Substitutions in an antibody Fv designed against a DUF2793 domain-containing protein

The starting design is an antibody Fv, with a heavy chain (HC) and a light chain (LC), that sits on a loop-rich surface of a DUF2793 domain-containing protein from the Rhizobium/Agrobacterium group. All structures and effects on binding come from computation, not measurement.

Target sequence: MAFSGLHVVCAYAGASFMRDREQTVLGKVQWSESPATGVTTTNHAPPPLDETTGQPVFRIRTSSDAWVSVGPEPNATSGTRFLVPANIDFDIYVEAGDKLQWIST

Starting design: VH: QVQLVQSGAEVKKPGASVKVSCKASGYTFTNSYIHWVRQAPGQGLEWMGYIYPEYSVPKYNEKFKGKATMTSDTSASTAYMELSSLRSDDTAVYYCARSTNKSWALDYWGQGTTVTVSS VL: DIVMTQSPSTLSASVGDRVTITCKASQSVSSYRAWYQQKPGKAPKLLISDTTKLQSGVPSRFSGSGSGTEFTLTISSLQPDDFATYFCQQDYRGLTTFGQGTKLEIK

Co-folded model of the target and the binder:
Amino acid sequence: MAFSGLHVVCAYAGASFMRDREQTVLGKVQWSESPATGVTTTNHAPPPLDETTGQPVFRIRTSSDAWVSVGPEPNATSGTRFLVPANIDFDIYVEAGDKLQWIST
Amino acid sequence: QVQLVQSGAEVKKPGASVKVSCKASGYTFTNSYIHWVRQAPGQGLEWMGYIYPEYSVPKYNEKFKGKATMTSDTSASTAYMELSSLRSDDTAVYYCARSTNKSWALDYWGQGTTVTVSS
Amino acid sequence: DIVMTQSPSTLSASVGDRVTITCKASQSVSSYRAWYQQKPGKAPKLLISDTTKLQSGVPSRFSGSGSGTEFTLTISSLQPDDFATYFCQQDYRGLTTFGQGTKLEIK
Repeated sequence: MAFSGLHVVCAYAGASFMRDREQTVLGKVQWSESPATGVTTTNHAPPPLDETTGQPVFRIRTSSDAWVSVGPEPNATSGTRFLVPANIDFDIYVEAGDKLQWIST
Repeated sequence: QVQLVQSGAEVKKPGASVKVSCKASGYTFTNSYIHWVRQAPGQGLEWMGYIYPEYSVPKYNEKFKGKATMTSDTSASTAYMELSSLRSDDTAVYYCARSTNKSWALDYWGQGTTVTVSS
Repeated sequence: DIVMTQSPSTLSASVGDRVTITCKASQSVSSYRAWYQQKPGKAPKLLISDTTKLQSGVPSRFSGSGSGTEFTLTISSLQPDDFATYFCQQDYRGLTTFGQGTKLEIK
């Protein structure tokens, strides 16, 4: 079946030596989720492993352009949000307790 | 069944230290936290902090920084809390409790460990 | 730091009464709100998570509601087993705060 909607993976950013390469390599995957449009994820991000490394990341993939909101109470309809273009891996650093909500553009 | 079993009661003199254990069973440590909560005699609940056991990552209530040290041993499925420089006002029941990545609510609690500090 | 103010601190009620306990947070908050019941000599028991989610095995006479800085626990028809101390909880990014407690006593 063709992918449709939004898929989010929560993982840790890669090893500290990777920071000079400007590449995100996902570490230990914690969870993944495909919330329906307008629905907030059930899972939230874990704490960072330390101050400078092991930051949690959401990797976001959508089948169409989407408004995405990330935070402890995300609201993609009326809150602070950003555009995620269709069919790319979009990575964002997150904080402990962050969840995700999205709507179609 | 999820179970949190704590070490037994402790009687200590002022200035000593104590280490309370909390052994978890019936679930995996992935996506989970062990919190520590104290309750002084006749008082309410006071959150002390948590540890994220997979990576031994603690977070402390500011009030308890320097007083409490939270650690874990994932091979033994056990979390620990050490209290240093005990004073009589550290006399309390200390609970461990679990939360997951689905909620910060504390869904399973240990039986509590009574620590008594008397001169 | 979030300060939680729970009211009332003591509540006297009769079997069959409808009771409401309120918690008010000092700062903007998240949906991570919970309610606990504690009986003497026992660990607290989770009743409500995430403001409104009733935990398995908890009677339907318990309900939670609220938004913003204020949230409530309601017992629609008080039963003898409900006389206990109740605590609210709020969390922000892993920083947990409890209310000071409400002792629910038989009238």

Numbering is sequential along each chain, not by an antibody scheme, and residues without an HC or LC label belong to the target. HC Tyr33, HC Tyr52, HC Tyr55 and HC Val57 cover a nonpolar stretch formed by Pro46, Pro47 and Leu49. The binding loop CDR-H3 runs along Asn43 and His44, while LC Arg93 pairs with the acidic Glu95 and Asp98. Each mutant is built on and compared with the current lead, initially this design.

1. HC V57F enlarges a CDR-H2 valine that rests against Leu49. The substitution is predicted to diminish binding greatly. No reliable pose emerges, but a plausible reading is that a space suited to valine cannot take a phenyl ring.

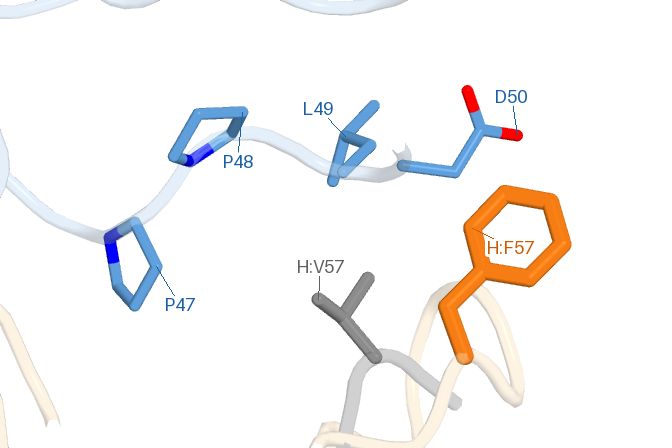
HC V57F beside Pro47, Pro48, Leu49 and Asp50, with the old side chain gray, the new one orange and target residues blue. Only one of the repeated predictions is pictured each time, with dashes for its possible hydrogen bonds; the text follows the consensus of the predictions, so the two can differ.

2. HC Y33R replaces the CDR-H1 tyrosine lying against Pro47. The mutant comes out far behind in the prediction and cannot be placed with confidence. Aromatic rings stack well on proline, and a flexible, charged arginine probably makes a poor replacement.

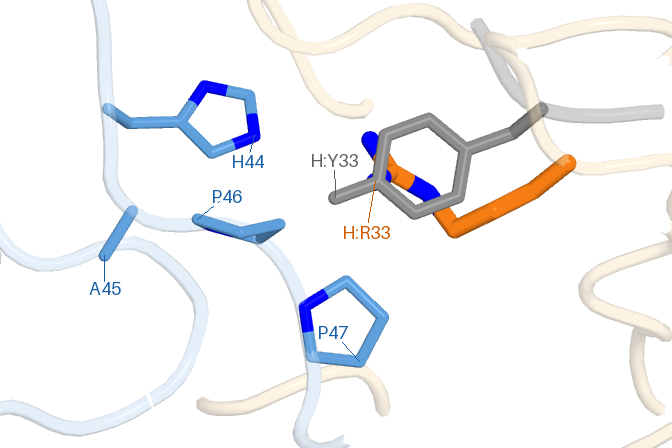
HC Y33R with the target segment from His44 to Pro47.

3. HC Y52G/Y55F is combined with LC S30G/R93E. HC Tyr52 hydrogen-bonds to Gln30 and covers Pro46 and Pro47, while HC Tyr55 contacts Tyr12, Lys28 and Leu49. LC Ser30 meets Glu73, and LC Arg93 engages Glu95, Asp98 and the Ala96 backbone. The calculation strongly disfavors this mutant, leaving its pose uncertain. Removing a ring from the prolines and placing glutamate among acidic residues are both likely costs, though neither is isolated.

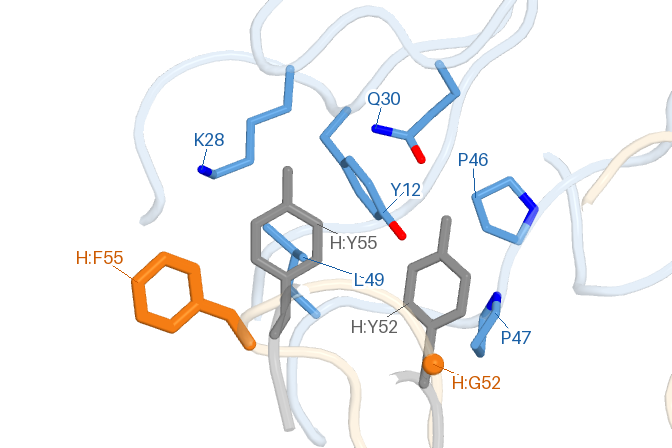
HC Y52G/Y55F near Tyr12, Lys28, Gln30, Pro46, Pro47 and Leu49.

4. HC Y50M/Y55F/N101D accompanies LC R33N. HC Tyr50 grazes Pro47, HC Tyr55 lies on Tyr12, Lys28 and Leu49, and the HC Asn101 backbone hydrogen-bonds to His44; LC Arg33 has no consistent contact. The modelled interaction gets weaker. Without a dependable pose, the loss cannot be traced to any one substitution.

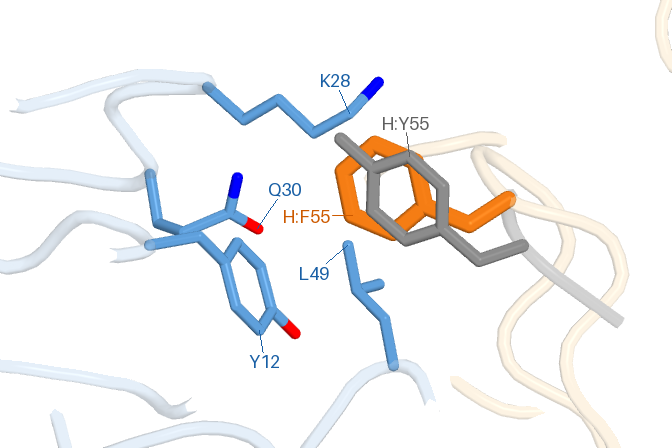
HC Y55F among Tyr12, Lys28, Gln30 and Leu49.

5. HC Y33M/T100H/W104N is paired with LC Y92W. HC Tyr33 contacts Pro47, HC Thr100 brushes His44, and HC Trp104 covers His44 and Gly97, whereas LC Tyr92 makes no lasting contact. This mutant underperforms badly in silico, and its placement is unresolved. Losing aromatic packing at both Pro47 and His44 may be responsible.

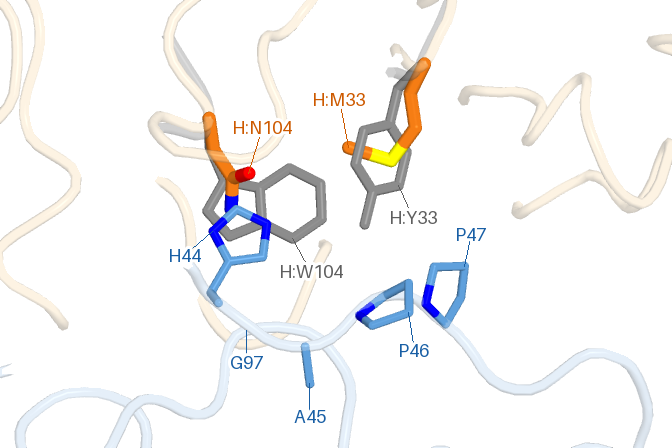
HC Y33M/W104N, overlaid on the earlier pose, with His44, Pro46, Pro47 and Gly97.

6. HC Y55D puts aspartate in place of the CDR-H2 ring that touches Tyr12, Lys28 and Leu49. Predicted binding falls sharply, and no trustworthy pose is found. A short carboxylate is presumably ill suited to this partly nonpolar patch, despite the nearby lysine.

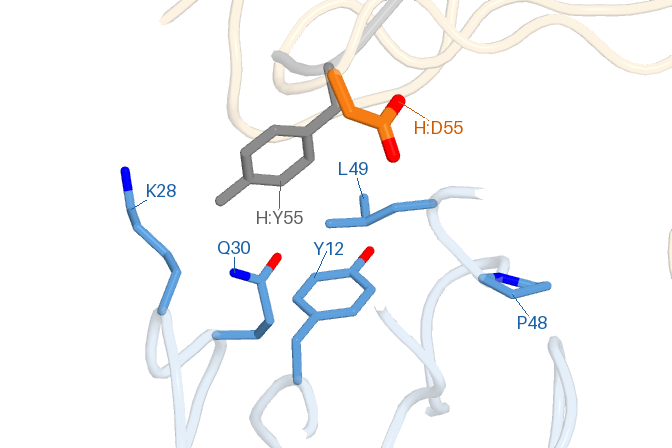
HC Y55D, overlaid on the earlier pose, with Tyr12, Lys28, Gln30 and Leu49.

7. LC V29K introduces lysine at a CDR-L1 valine that only skims Glu73. The mutant is heavily disfavored by the calculation and has no well-defined pose. So marginal a contact does not explain the result.

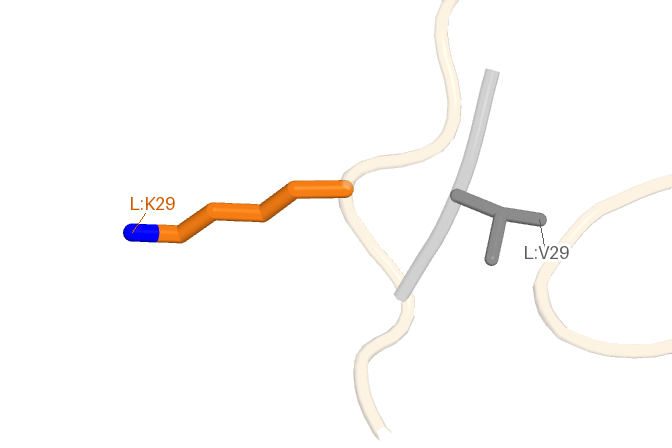
LC V29K, with no target residue near enough to draw.

8. HC N101L changes the CDR-H3 asparagine whose backbone hydrogen-bonds to His44. It is predicted to boost binding, and the mutant becomes the current lead. Leucine keeps that backbone bonding and adds packing on Pro46, a nonpolar match that probably contributes to the gain. Elsewhere, HC Tyr33 gains a hydrogen bond to His44 and HC Lys102 settles against Thr42, while HC Asn31 loses its bond to the Gln30 backbone.

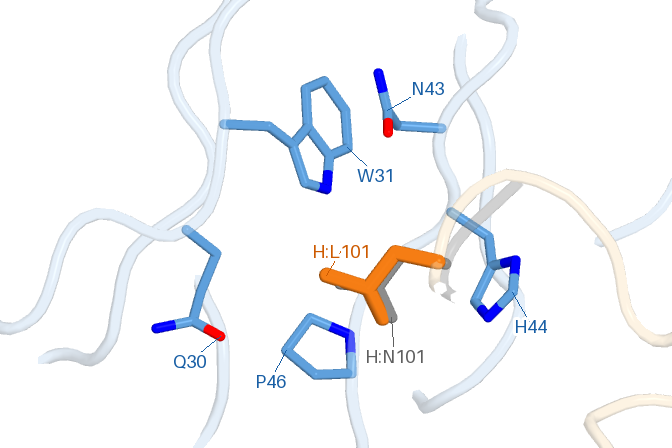
HC N101L surrounded by Gln30, Trp31, Asn43, His44 and Pro46.

9. HC L101H comes with LC S30R/Y32Q/R93M. HC Leu101 contacts His44 and Pro46, LC Ser30 grazes Glu73, and LC Tyr32 meets Thr42 and Lys99. LC Arg93 contacts Pro72 and Ala96 and forms salt bridges with Glu95 and Asp98. The combination comes out behind in the prediction. LC Arg30 takes over the salt bridges, and HC His101 retains the leucine's contacts while reaching Gln30 and Trp31. However, LC Gln32 and LC Met93 hardly touch the target, HC Tyr33 lets go of His44 and Pro47, and HC Tyr52 leaves Pro46. These losses may outweigh the gains.

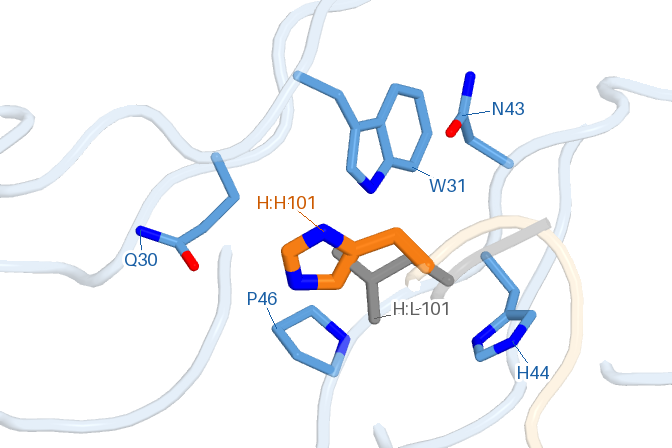
HC L101H with Gln30, Trp31, Asn43, His44 and Pro46.

10. HC Y55R exchanges the tyrosine on Tyr12, Lys28 and Leu49 for arginine. Predicted binding is essentially unchanged, and the current lead stays. Arginine keeps only a glancing contact with Leu49, so the ring's packing appears dispensable in this background. The earlier aspartate result may therefore reflect the carboxylate more than the missing ring.

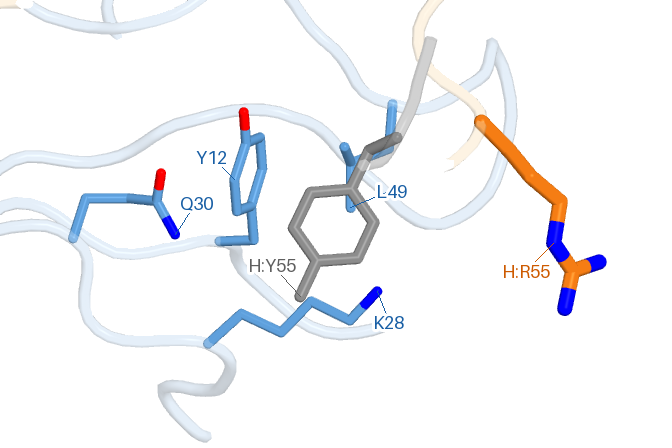
HC Y55R beside Tyr12, Lys28, Gln30 and Leu49.

11. HC Y52D replaces the tyrosine that hydrogen-bonds to Gln30 and lies across Pro46 and Pro47. The modelled interaction gets much weaker, with no credible pose. Aspartate probably can neither cover the prolines nor reach Gln30 as tyrosine does, consistent with the earlier mutant containing HC Y52G.

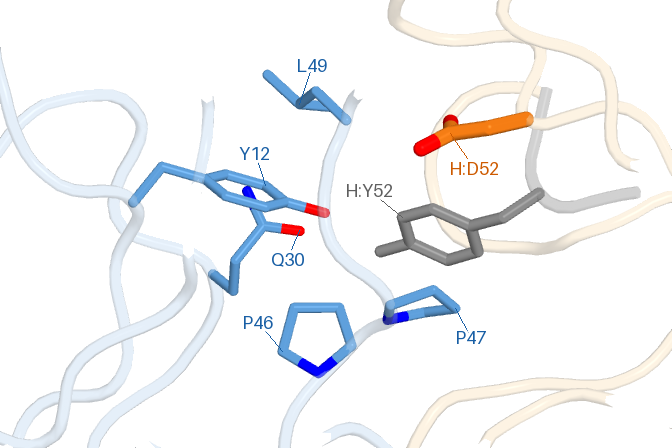
HC Y52D near Tyr12, Gln30, Pro46, Pro47 and Leu49.

12. LC V29E places glutamate at the valine that brushes Glu73. The mutant draws level in the prediction and is not carried forward. Glutamate makes no persistent contact; LC Ser31 picks up Pro72, and LC Tyr32 loses Lys99. The contacts do not show why glutamate is tolerated where lysine, in the starting design, is not.

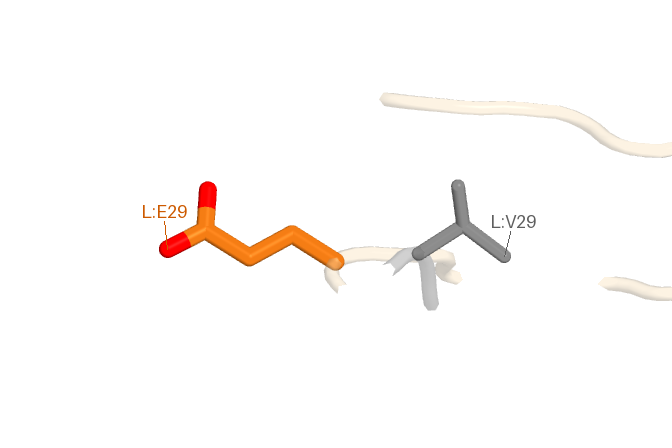
LC V29E, with the earlier binder overlaid on the new pose and no target residue within drawing range.

13. HC L101H alone replaces the leucine that bonds to His44 and rests on Pro46. It underperforms by a wide margin in silico. Histidine preserves the backbone bonding but leans on Trp31 instead of Pro46, and HC Tyr55 gains a hydrogen bond to Gln30. A polar ring seems to suit this site less well than leucine, and the LC substitutions in mutant 9 apparently offset part of the cost.

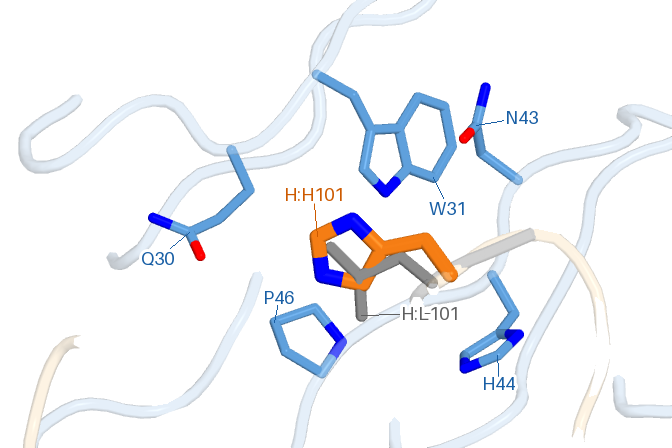
HC L101H amid Gln30, Trp31, Asn43, His44 and Pro46.

14. HC Y50H/L101I/S103G is joined by LC V29Y. HC Leu101 engages His44 and Pro46, while HC Tyr50, HC Ser103 and LC Val29 lightly touch Pro47, His44 and Glu73, respectively. The set is predicted to diminish binding severely and yields no convincing pose. Isoleucine's branching near the backbone or glycine's flexibility could disturb CDR-H3, but the effects cannot be separated.

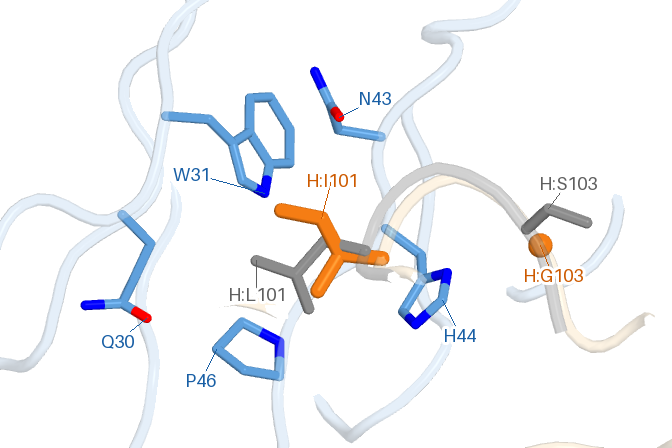
HC L101I/S103G with Gln30, Trp31, Asn43, His44 and Pro46.

15. HC K102R keeps the positive charge of the CDR-H3 lysine resting on Thr42. The calculation disfavors it. Arginine hydrogen-bonds to Thr42 instead, while HC Val57 gains packing on Pro47 and LC Arg93 on Ala96. These contacts offer no clear reason for the decline.

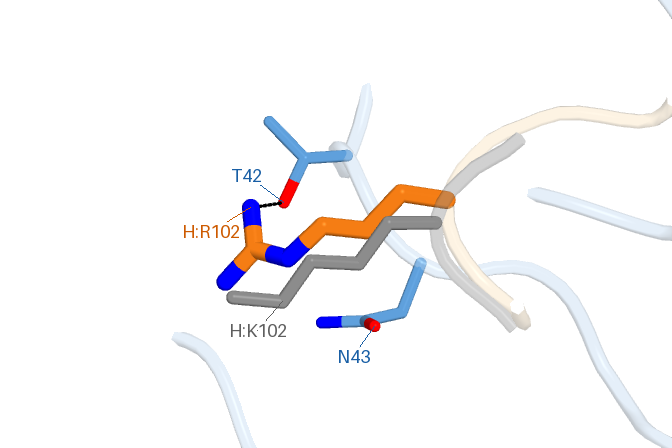
HC K102R next to Thr42 and Asn43.

16. HC A105T alters a CDR-H3 alanine that has no regular contact with the target. The mutant comes out ahead in the prediction and becomes the current lead, carrying HC N101L/A105T. Threonine makes no regular contact either, so the effect may be indirect, perhaps through the shape of the loop.

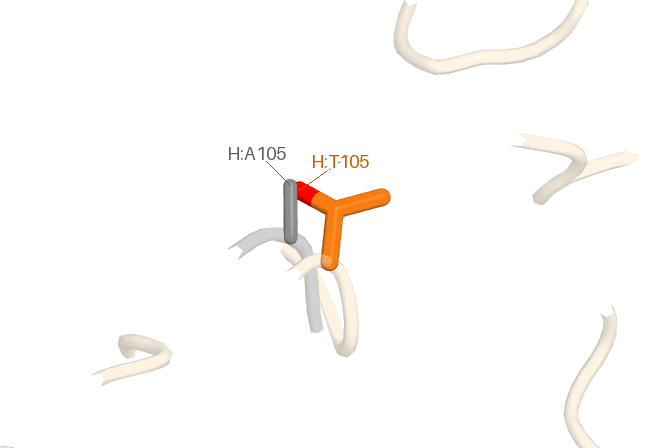
HC A105T, with no target residue close enough to show.

17. HC P53L/S56G/K102S/W104F spans CDR-H2 and CDR-H3. In the current lead, HC Pro53 has no stable contact, HC Ser56 lies against Pro47 and Leu49, HC Lys102 only skims Thr42 to His44, and HC Trp104 rests on His44. The mutant outperforms in silico and becomes the current lead. HC Ser102 sits against Thr42 and makes a backbone hydrogen bond to Lys99, and HC Phe104 covers His44 and Gly97; HC Leu53 and HC Gly56 make no sustained contact. New hydrogen bonds link HC Tyr55 to Gln30 and LC Tyr32 to the Pro72 backbone, and HC Leu101 meets Asn43. Smaller side chains may let CDR-H3 seat more closely, but no single substitution can be credited.

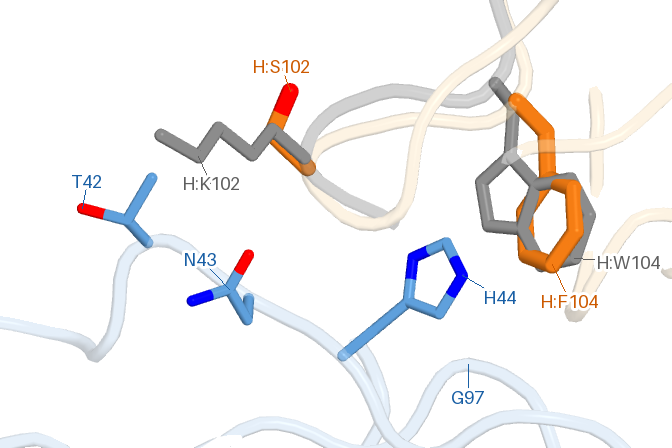
HC K102S/W104F with Thr42, Asn43, His44 and Gly97.

18. HC E54S removes the charge of a CDR-H2 glutamate that pairs with Lys28 in the starting design but now only grazes Gln30. The modelled interaction holds steady, and the substitution is not kept. Serine makes the same faint contact, suggesting that the charge matters little here.

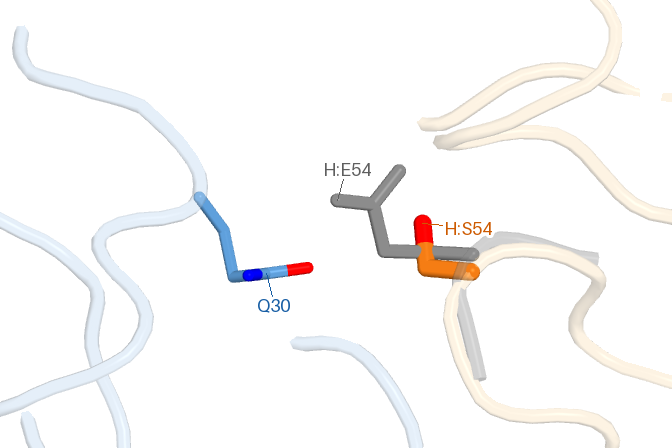
HC E54S beside Gln30.

The best design overall is mutant 17, which carries HC P53L/S56G/N101L/K102S/W104F/A105T and an unchanged LC. It comes out far ahead of the starting design in the prediction, and its interface is modelled with confidence.

Final design: VH: QVQLVQSGAEVKKPGASVKVSCKASGYTFTNSYIHWVRQAPGQGLEWMGYIYLEYGVPKYNEKFKGKATMTSDTSASTAYMELSSLRSDDTAVYYCARSTLSSFTLDYWGQGTTVTVSS VL: DIVMTQSPSTLSASVGDRVTITCKASQSVSSYRAWYQQKPGKAPKLLISDTTKLQSGVPSRFSGSGSGTEFTLTISSLQPDDFATYFCQQDYRGLTTFGQGTKLEIK

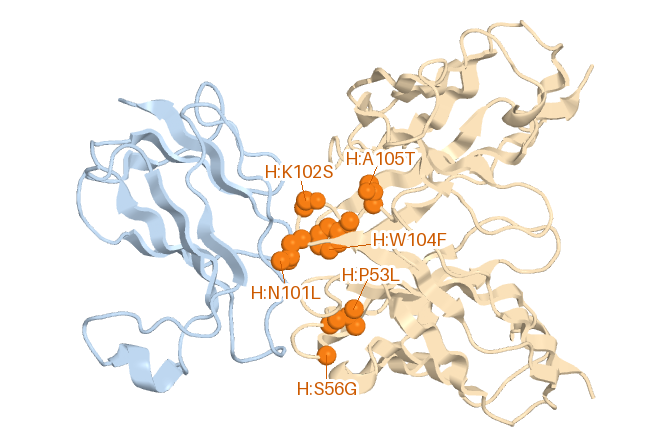
The final complex, with the target pale blue, the binder pale orange and side chains that differ from the start as orange spheres.

The predictions favor a binder that covers the target's Pro46 and Pro47 with aromatic rings. HC Tyr33 and HC Tyr52 do this while hydrogen-bonding to His44 and Gln30, respectively, and compact HC Val57 fits against Leu49. In CDR-H3, they favor leucine at HC 101, whose backbone bonds to His44 and which packs on Asn43 in the final model, and threonine at HC 105. Serine at HC 102 and phenylalanine at HC 104 are supported only as part of a group. The acidic Glu95 and Asp98 appear to call for a positive partner, supplied by LC Arg93, although that position is never varied alone.

The calculation disfavors arginine at HC 33 or HC 102, aspartate at HC 52 or HC 55, phenylalanine at HC 57, histidine at HC 101 and lysine at LC 29. It tolerates serine at HC 54, arginine at HC 55 and glutamate at LC 29. Overall, it prefers well-fitted, uncharged side chains along the target loop from Thr42 to Leu49, and an added hydrogen bond does not by itself mean stronger predicted binding.